Engineer: What surface of the target does this antibody Fv cover?

Analyst: A few helices and a short connecting loop on a plasmid-related protein from Salinisphaeraceae. Every structure and every effect on binding here comes from computation, not experiment.

Engineer: The target sequence is: MRTEEILVERYGAYLTLEQLADMLHREPQSLRTSLNQETNALAPLARLRRKIGRRMYFRAADVAAFMEGEHA

The starting antibody is: VH: EVKLVESGGGLVQPGGSRKLSCAASGFTFSSDPMAWVRQAPGKGPEWVAFIDIFSHVKYYADTVTGRFTISRENAKNTLYLEMSSLRSEDTAMYYCARVKRYGGGAGVMDYWGQGTSVTVSS VL: DVVMTQTPLSLPVSLGDQASISCRSSQSLLSSKGDNVLHWYLQKPGQSPKLLIYKASNRFSGVPDRFSGSGSGTDFTLKISRVEAEDLGVYFCSQGFDFPITFGGGTKLEIK

Predicted complex (target, then binder):
Amino acid sequence: MRTEEILVERYGAYLTLEQLADMLHREPQSLRTSLNQETNALAPLARLRRKIGRRMYFRAADVAAFMEGEHA
Amino acid sequence: EVKLVESGGGLVQPGGSRKLSCAASGFTFSSDPMAWVRQAPGKGPEWVAFIDIFSHVKYYADTVTGRFTISRENAKNTLYLEMSSLRSEDTAMYYCARVKRYGGGAGVMDYWGQGTSVTVSS
Amino acid sequence: DVVMTQTPLSLPVSLGDQASISCRSSQSLLSSKGDNVLHWYLQKPGQSPKLLIYKASNRFSGVPDRFSGSGSGTDFTLKISRVEAEDLGVYFCSQGFDFPITFGGGTKLEIK
């Protein structure tokens, strides 16, 4: 089963910060901090975030592509 | 009864490679994340690698990044650690461990195997 | 990385004594769900580590009730109410709050 299909089945087409943190086995507050840093391994994913008001969302397709890529 | 049995250790030359295996039984292997932890002689444990149930999320200690690869075959109830470019500081007992989150963070390694010894020496 | 500091390094006791081991973390281990993600392990001679306490205060399956954990945030304590011979070995605290998972340096519980 492809990564995107698994994410969509589990979370839907978009993930909240809390759902992304759950998927990544991270604490939400630690993940938020990491996503705000320009030079860490999560920078590519942070650039794909969408904000609606104060809430962050991530497309499952983008998360899947990030997870399948190399993280430096 | 949860049981984890590591194998594949031994003596290896610096720069060499080794693949460790961990056979799991007594639980639904495919439902739990797994980790490798090592312990050098006379030292405390050092977490080495983590893998989620789908093999999509993998984390490594900085000391092994780029040299070690964690993987799993859920159909065979087996966890693996491929080690390359081995150094003397990689000499340790290597344990596999089952990970449970129990509601937060990276989780806890609740069951550990008995370990397999890797010695990197010329 | 979260640094875990254990004290003491060695804890000589007589059988039947109470023992107390301290663990401090360089940052809070309190999760968004209100759990302190701090664990205690015992490694007996010649054995792999065995989980004793998870999430600061919860005894793992099969662990005697003479073991208790307490603390919050950055300061944690493991207590053994009456030490038995089977309790001897090296105790490690470990944080599972965030990667990398890290361990304290260990406390050797040994007979005076």
């Amino acid at each position: 089963m492809r990564t995107e299909e698994i994410l969509v089945e589990r979370y839907g087409a978009y993930l909240t910060l809390e759902q992304l943190a759950d998927m990544l086995h991270r604490e939400p507050q630690s993940l938020r901090t990491s996503l705000n840093q320009e030079t860490n391994a999560l920078a590519p994913l942070a650039r794909l975030r969408r904000k609606i008001g104060r809430r962050m969302y991530f497309r499952a397709a983008d998360v899947a592509a990030f997870m399948e890529g190399e993280h430096a | 009864e949860v049981k984890l049995v590591e194998s594949g250790g031994g003596l290896v030359q610096p720069g060499g490679s080794r693949k460790l295996s961990c056979a799991a039984s007594g639980f639904t292997f495919s439902s739990d994340p797994m980790a490798w932890v090592r312990q050098a002689p006379g030292k405390g444990p050092e977490w080495v690698a983590f893998i989620d149930i789908f093999s999509h999320v993998k984390y490594y200690a900085d000391t092994v990044t780029g040299r070690f690869t964690i993987s799993r075959e859920n159909a065979k109830n087996t966890l693996y650690l491929e080690m390359s470019s081995l150094r003397s500081e990689d000499t340790a007992m290597y344990y596999c461990a089952r990970v449970k989150r129990y509601g937060g963070g990276a989780g806890v390694m609740d069951y550990w195997g008995q370990g397999t010894s890797v010695t990197v020496s010329s | 990385d979260v640094v875990m500091t254990q004290t003491p390094l060695s804890l000589p006791v007589s059988l039947g004594d109470q023992a107390s081991i301290s663990c401090r973390s360089s940052q809070s281990l309190l999760s968004s769900k209100g759990d302190n993600v701090l664990h205690w392990y015992l490694q007996k001679p010649g054995q792999s580590p065995k989980l004793l306490i998870y999430k600061a205060s919860n005894r793992f399956s099969g662990v005697p009730d003479r073991f208790s954990g307490s603390g919050s945030g950055t300061d944690f304590t493991l207590k053994i109410s009456r030490v038995e011979a089977e309790d001897l070995g090296v105790y490690f605290c470990s944080q599972g709050f965030d990667f990398p998972i890290t361990f304290g340096g260990g406390t050797k519980l040994e007979i005076k």

Numbering is sequential along each chain. Antibody residues are marked heavy or light, and unmarked ones belong to the target. Each round is compared with the parent, the best design so far.

Heavy F50, in CDR-H2, rests against H25 in the target's loop. After heavy F50S, does the antibody bind more or less avidly?

Analyst: Apparently neither; predicted binding looks unchanged, and the parent stays. Serine makes no lasting contact, and the backbone of heavy G105 loses its hydrogen bond to E27. The ring seems dispensable, perhaps because other residues also cover H25.

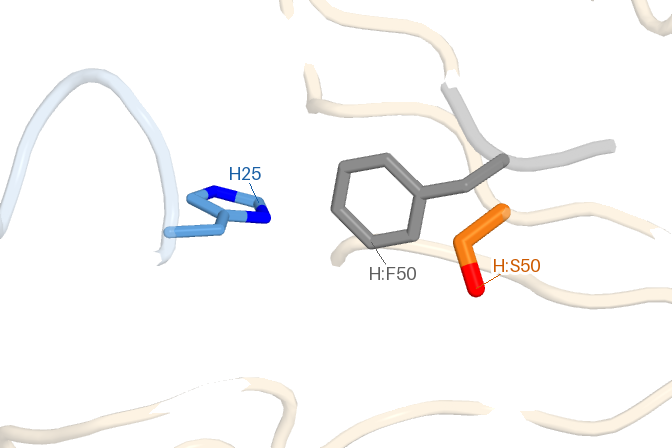
Heavy F50S beside H25, with the old side chain gray, the new one orange and target residues blue. The close-ups each come from a single predicted structure, whose polar contacts are dashed; a bond that most other predictions lack is treated as absent in the text.

Engineer: Heavy Y59, also in CDR-H2, lies against L24 and hydrogen-bonds to its backbone. Does the heavy Y59N variant bind more tightly than the parent?

Analyst: No, less tightly, by prediction. Asparagine is shorter and has no ring, but the variant has no reliable pose, so its contacts can't tell us why.

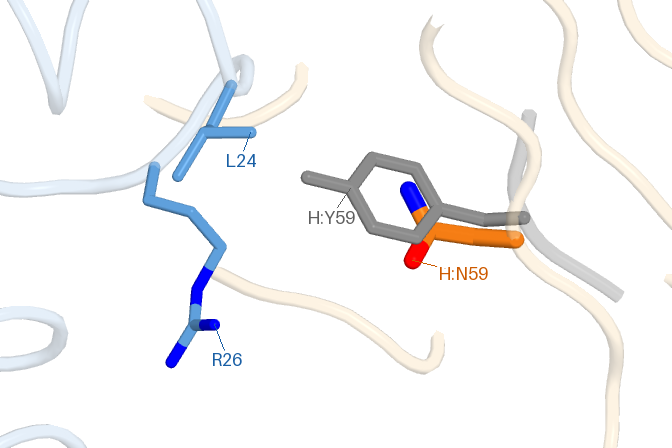
Heavy Y59N near L24 and R26.

Engineer: Light S31, in CDR-L1, only grazes E27. I'm worried light S31R might wreck binding. Should I be?

Analyst: Yes, binding is predicted to worsen. Arginine forms a salt bridge with E27, but the backbones of heavy G105 and light S32 both lose their hydrogen bonds to that glutamate. The new charge pair probably doesn't repay disturbing an existing network.

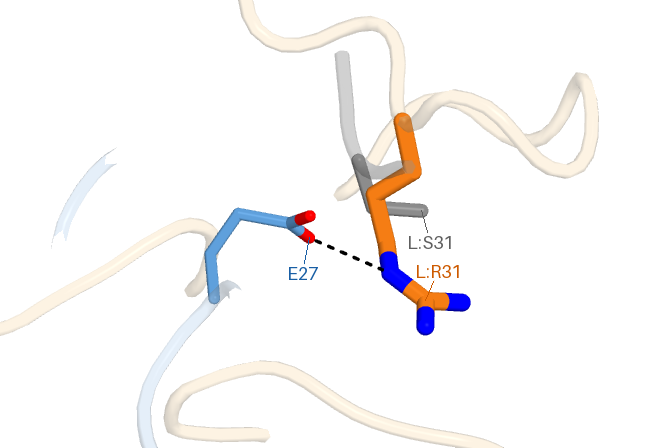
Light S31R beside E27.

Engineer: Light S32 hydrogen-bonds to E27 through both backbone and side chain, and light D98, in CDR-L3, forms a salt bridge with R26. With light S32N and light D98G together, is binding more or less avid?

Analyst: Less avid, the prediction says. Asparagine keeps the backbone bond and touches P28, but the side-chain bond goes, and glycine offers R26 nothing. Either polar loss could be responsible.

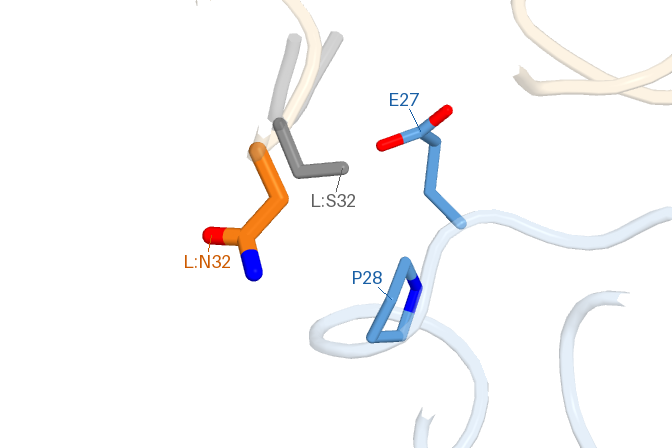
Light S32N with E27 and P28.

Engineer: Back to heavy Y59 and its hold on L24. Does heavy Y59M bind more tightly than the parent?

Analyst: No, it is predicted to bind far less tightly. Methionine is flexible and has no hydroxyl, but without a trustworthy pose the cause stays open.

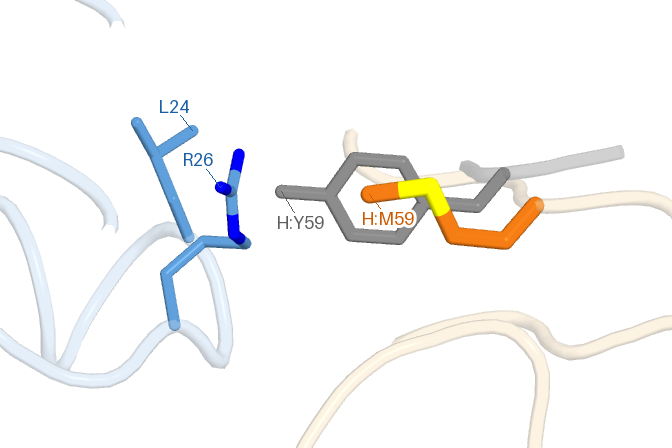
Heavy Y59M near L24 and R26.

Engineer: Heavy V57 nestles against M23 and L24, while heavy G105, in CDR-H3, bonds to E27 through its backbone. Should I worry about combining heavy V57W and heavy G105H?

Analyst: Yes, predicted binding worsens sharply, and no dependable pose emerges. Both replacements put rings where small residues sit close to the target, so crowding is plausible, though I can't assign it to either.

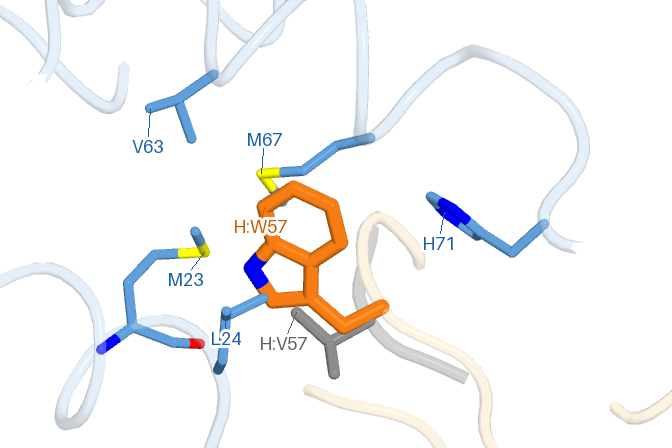
Heavy V57W laid onto the parent's pose, near M23, L24, V63, M67 and H71.

Engineer: Light F97, in CDR-L3, leans on E27. After light F97V, is binding more or less avid?

Analyst: Apparently neither; the prediction is about level, so the parent remains. Valine still reaches E27, suggesting that a smaller nonpolar group can stand in for the ring.

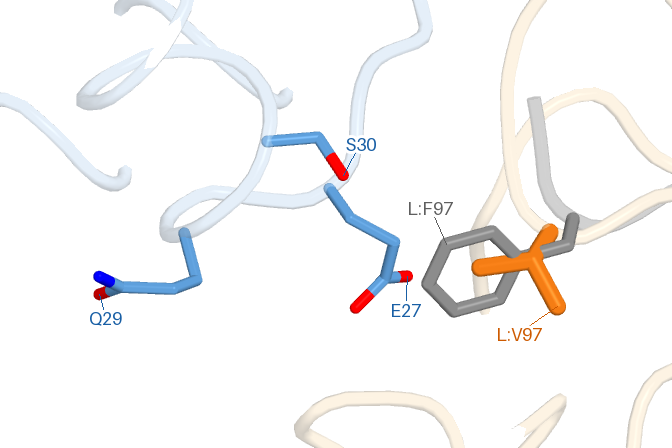
Light F97V with E27, Q29 and S30.

Engineer: Heavy Y59 still has its packing and hydrogen bond at L24. Does heavy Y59L give tighter binding than the parent?

Analyst: No, much looser binding is predicted, again with an uncertain pose. As with methionine, hydrophobic character alone doesn't seem to substitute for tyrosine.

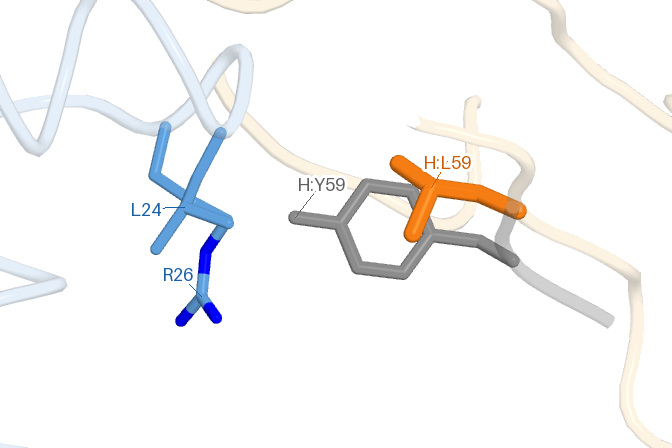
Heavy Y59L near L24 and R26.

Engineer: Heavy H56, in CDR-H2, hydrogen-bonds to T3 and touches both T3 and M67. I'm worried heavy H56F might ruin binding. Should I be?

Analyst: No, it is predicted to enhance it, and this becomes the parent. Phenylalanine gives up the hydrogen bond and settles against T3 and I6. This helical patch is largely nonpolar, so a hydrophobic ring probably suits it better than a polar one.

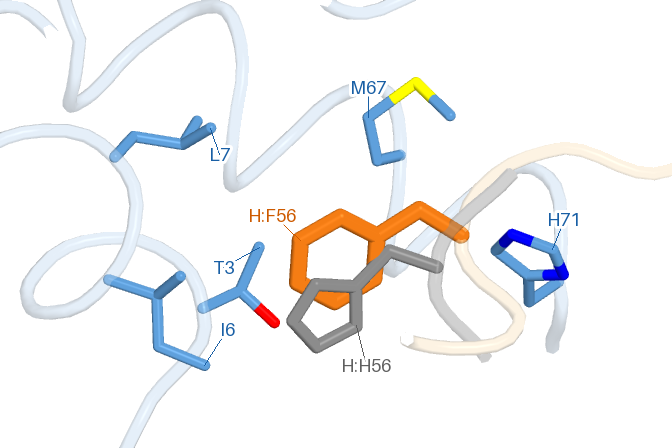
Heavy H56F among T3, I6, L7, M67 and H71.

Engineer: Light K33, in CDR-L1, has no consistent target contact, and light F99, in CDR-L3, sits against H25. After light K33Y plus light F99W, is binding more or less avid?

Analyst: More avid in the prediction, so both enter the parent. The tyrosine covers P28, and the tryptophan hydrogen-bonds to the backbone of H25, which phenylalanine's side chain cannot do. Heavy P33 now meets H25, heavy F54 meets R10, and heavy R101 bonds to the backbone of R26, while heavy G105 loses its bond to E27. The target's loop seems better enclosed, but neither replacement can take the credit alone.

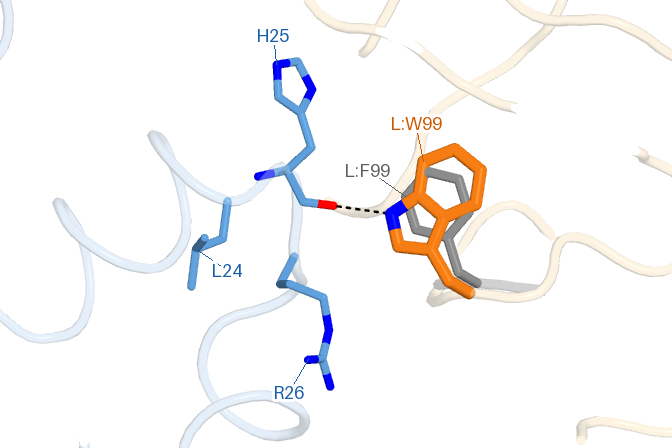
Light F99W beside L24, H25 and R26.

Engineer: Heavy D52, in CDR-H2, just brushes H25. Does heavy D52W bind more tightly than this parent?

Analyst: Yes, more tightly as modelled, and it is carried forward. Tryptophan lies against R10 and M23, and heavy F56 adds contacts with L7, M23 and M67. Heavy F54 lets go of R10, heavy V57 of L24, and light D98 of S30. A broad ring likely fills space the aspartate left empty, and it suits both methionine and arginine as neighbours.

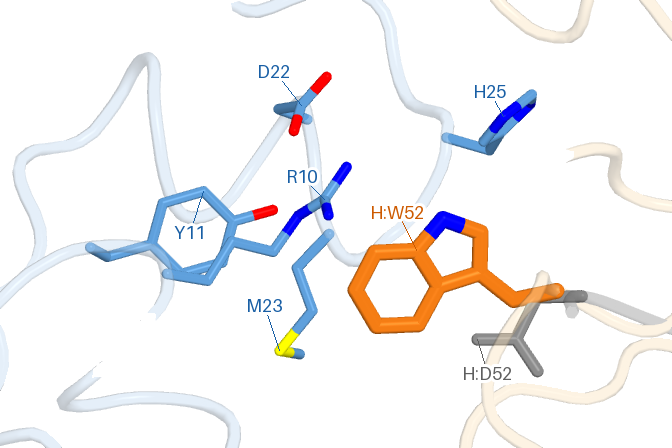
Heavy D52W with R10, Y11, D22, M23 and H25.

Engineer: In this parent, heavy Y59 still holds L24 and light D98 still pairs with R26. Is heavy Y59N with light D98Y cause for worry?

Analyst: Yes, predicted binding falls steeply, with no credible pose. Heavy Y59N was already unfavorable alone, and removing the charge opposite R26 may add to the damage.

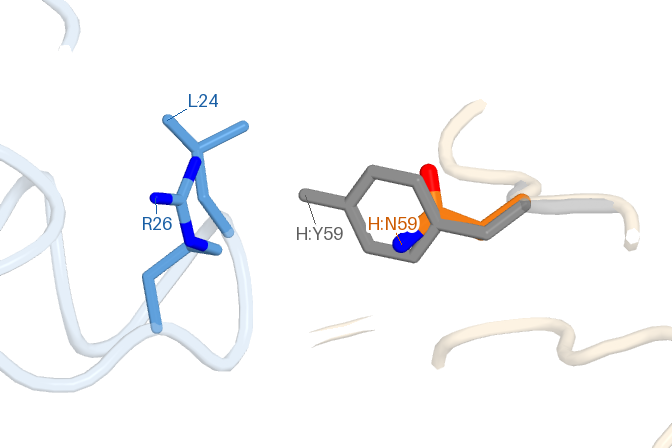
Heavy Y59N laid onto the parent's pose, near L24 and R26.

Engineer: Heavy W52 spans R10 and M23, and light S32 makes its two bonds to E27. After heavy W52I and light S32N, is binding more or less avid?

Analyst: Far less avid, by prediction. Isoleucine only skims M23 and H25, and asparagine keeps just the backbone bond. Heavy V57 shifts from M23 to L24, and heavy G105 regains E27. Losing the broad ring and the serine's bond probably outweighs those gains.

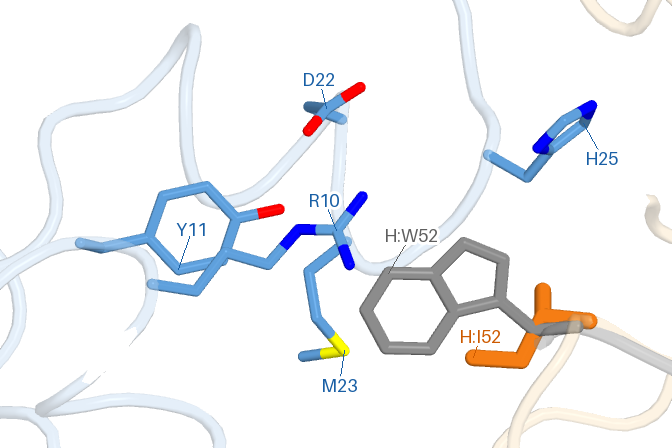
Heavy W52I with R10, Y11, D22, M23 and H25.

Engineer: Now heavy W52H, at that R10 and M23 site, with heavy R101P. That CDR-H3 arginine salt-bridges D22, rests on H25 and bonds to the backbone of R26. Is the pair tighter than the parent?

Analyst: No, it is predicted to be much weaker. Histidine bonds to the backbone of D22 and touches H25, while proline hardly reaches H25. Heavy F54 picks up R10, Y11 and M23, but heavy F56 leaves I6 and L7, and heavy P33 leaves H25. The lost salt bridge and the rearranged packing could both matter.

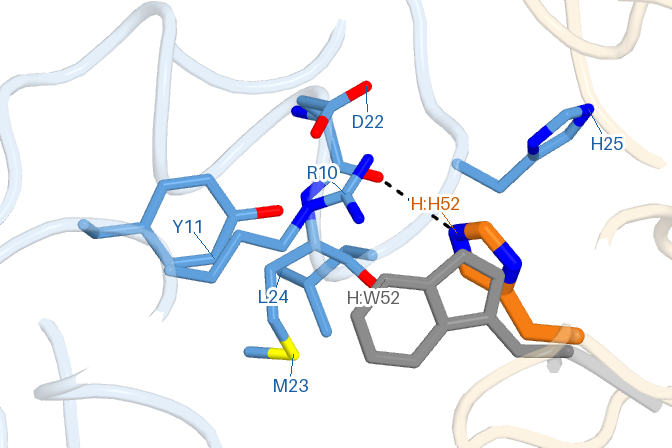
Heavy W52H with R10, Y11, D22, M23, L24 and H25.

Engineer: Heavy Y59 grips L24, and heavy G105 now only skirts H25, R26 and E27. I'm worried heavy Y59A with heavy G105M might wreck binding. Should I be?

Analyst: Yes, binding is predicted to worsen greatly, and the pose is unresolved. Methionine might crowd the target's loop, but its effect can't be separated from the alanine's.

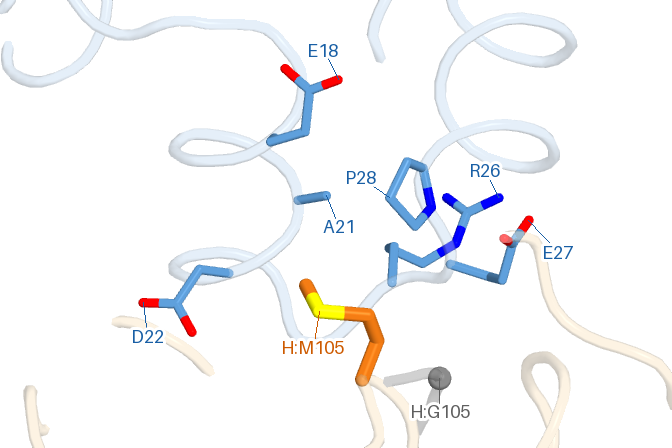
Heavy G105M laid onto the parent's pose, near E18, A21, D22, R26, E27 and P28.

Engineer: Light S32 has those two bonds to E27. After light S32A alone, is binding more or less avid?

Analyst: Less avid, as computed. The backbone bond survives, the side-chain bond disappears, and heavy V57 slips off M67. Alanine is serine without its hydroxyl, so that group's bond to E27 likely matters. Asparagine failed to make it too.

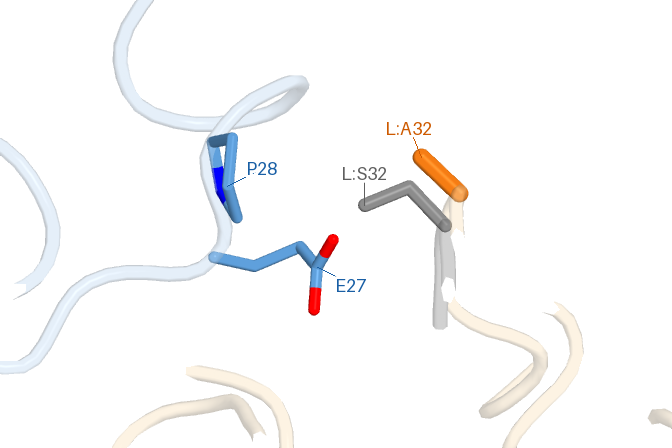
Light S32A beside E27 and P28.

Engineer: Does heavy Y59S, replacing the tyrosine that packs and bonds at L24, bind more tightly than the parent?

Analyst: No, about as tightly in the prediction, and the parent is kept. Serine has no stable contact, yet heavy V57 recovers L24 and heavy R101 bonds to the backbone of A21, while heavy F56 loses M23. Neighbours may compensate, so the tyrosine isn't indispensable in this parent. The contacts don't explain why serine is tolerated when the other replacements fare badly.

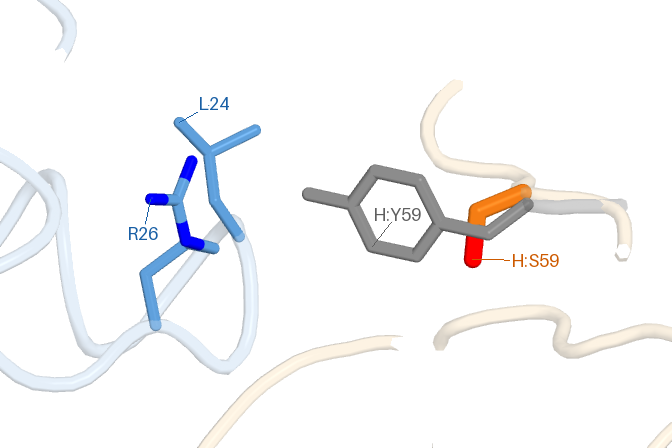
Heavy Y59S near L24 and R26.

Engineer: Heavy P33, in CDR-H1, touches H25, and light F97 touches E27. Should heavy P33R with light F97L worry me?

Analyst: Yes, a large drop in binding is predicted. Arginine salt-bridges D22 and both bonds to and rests on H25, but it brings positive charge close to R10. Leucine keeps the E27 contact. Heavy F56 loses M23, heavy V57 loses M67, and light D98 loses its salt bridge with R26. Since valine was tolerated at light 97, I suspect the arginine's charge and bulk, though it isn't tested alone.

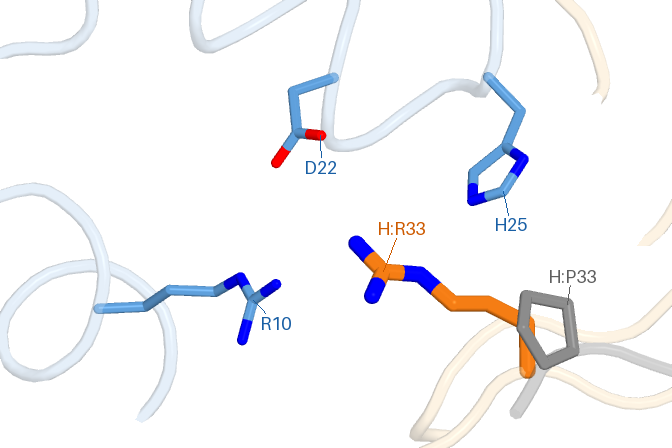
Heavy P33R with R10, D22 and H25.

Engineer: Which design comes out best overall?

Analyst: The one with heavy D52W, heavy H56F, light K33Y and light F99W. It is predicted to bind far better than the start, with a confidently modelled interface.

Its sequence is: VH: EVKLVESGGGLVQPGGSRKLSCAASGFTFSSDPMAWVRQAPGKGPEWVAFIWIFSFVKYYADTVTGRFTISRENAKNTLYLEMSSLRSEDTAMYYCARVKRYGGGAGVMDYWGQGTSVTVSS VL: DVVMTQTPLSLPVSLGDQASISCRSSQSLLSSYGDNVLHWYLQKPGQSPKLLIYKASNRFSGVPDRFSGSGSGTDFTLKISRVEAEDLGVYFCSQGFDWPITFGGGTKLEIK

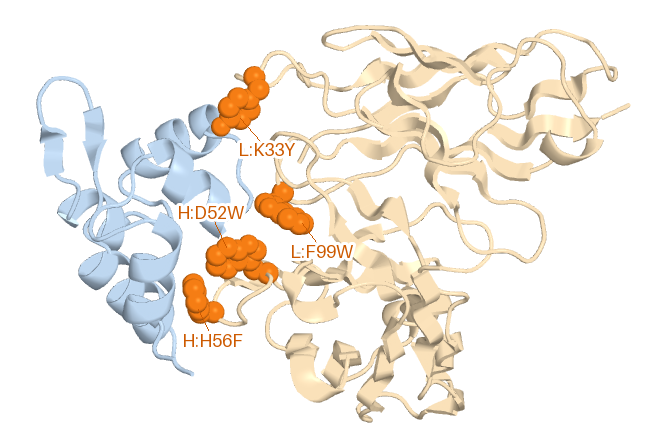
The final complex, with the target pale blue, the antibody pale orange and the changed side chains as orange spheres.

Engineer: So what does this target want from a binder?

Analyst: On the helices, the predictions favor large aromatic side chains: heavy W52 against R10 and M23, and heavy F56 across T3, I6, L7, M23 and M67, flanked by heavy F54 and V57. Around the loop, they favor precise polar partners: the light S32 hydroxyl for E27 and, on evidence from paired replacements, heavy R101 for D22 and light D98 for R26. Light Y33 on P28 and light W99 at the backbone of H25 help as a pair.

Heavy 50 and light 97 appear to tolerate smaller residues. Tyrosine is the safest choice at heavy 59, where only serine matches it. The predictions discourage arginine at light 31 or heavy 33, even though each makes a salt bridge. They also disfavor combinations that shrink heavy W52 or add bulk at heavy 57 or 105.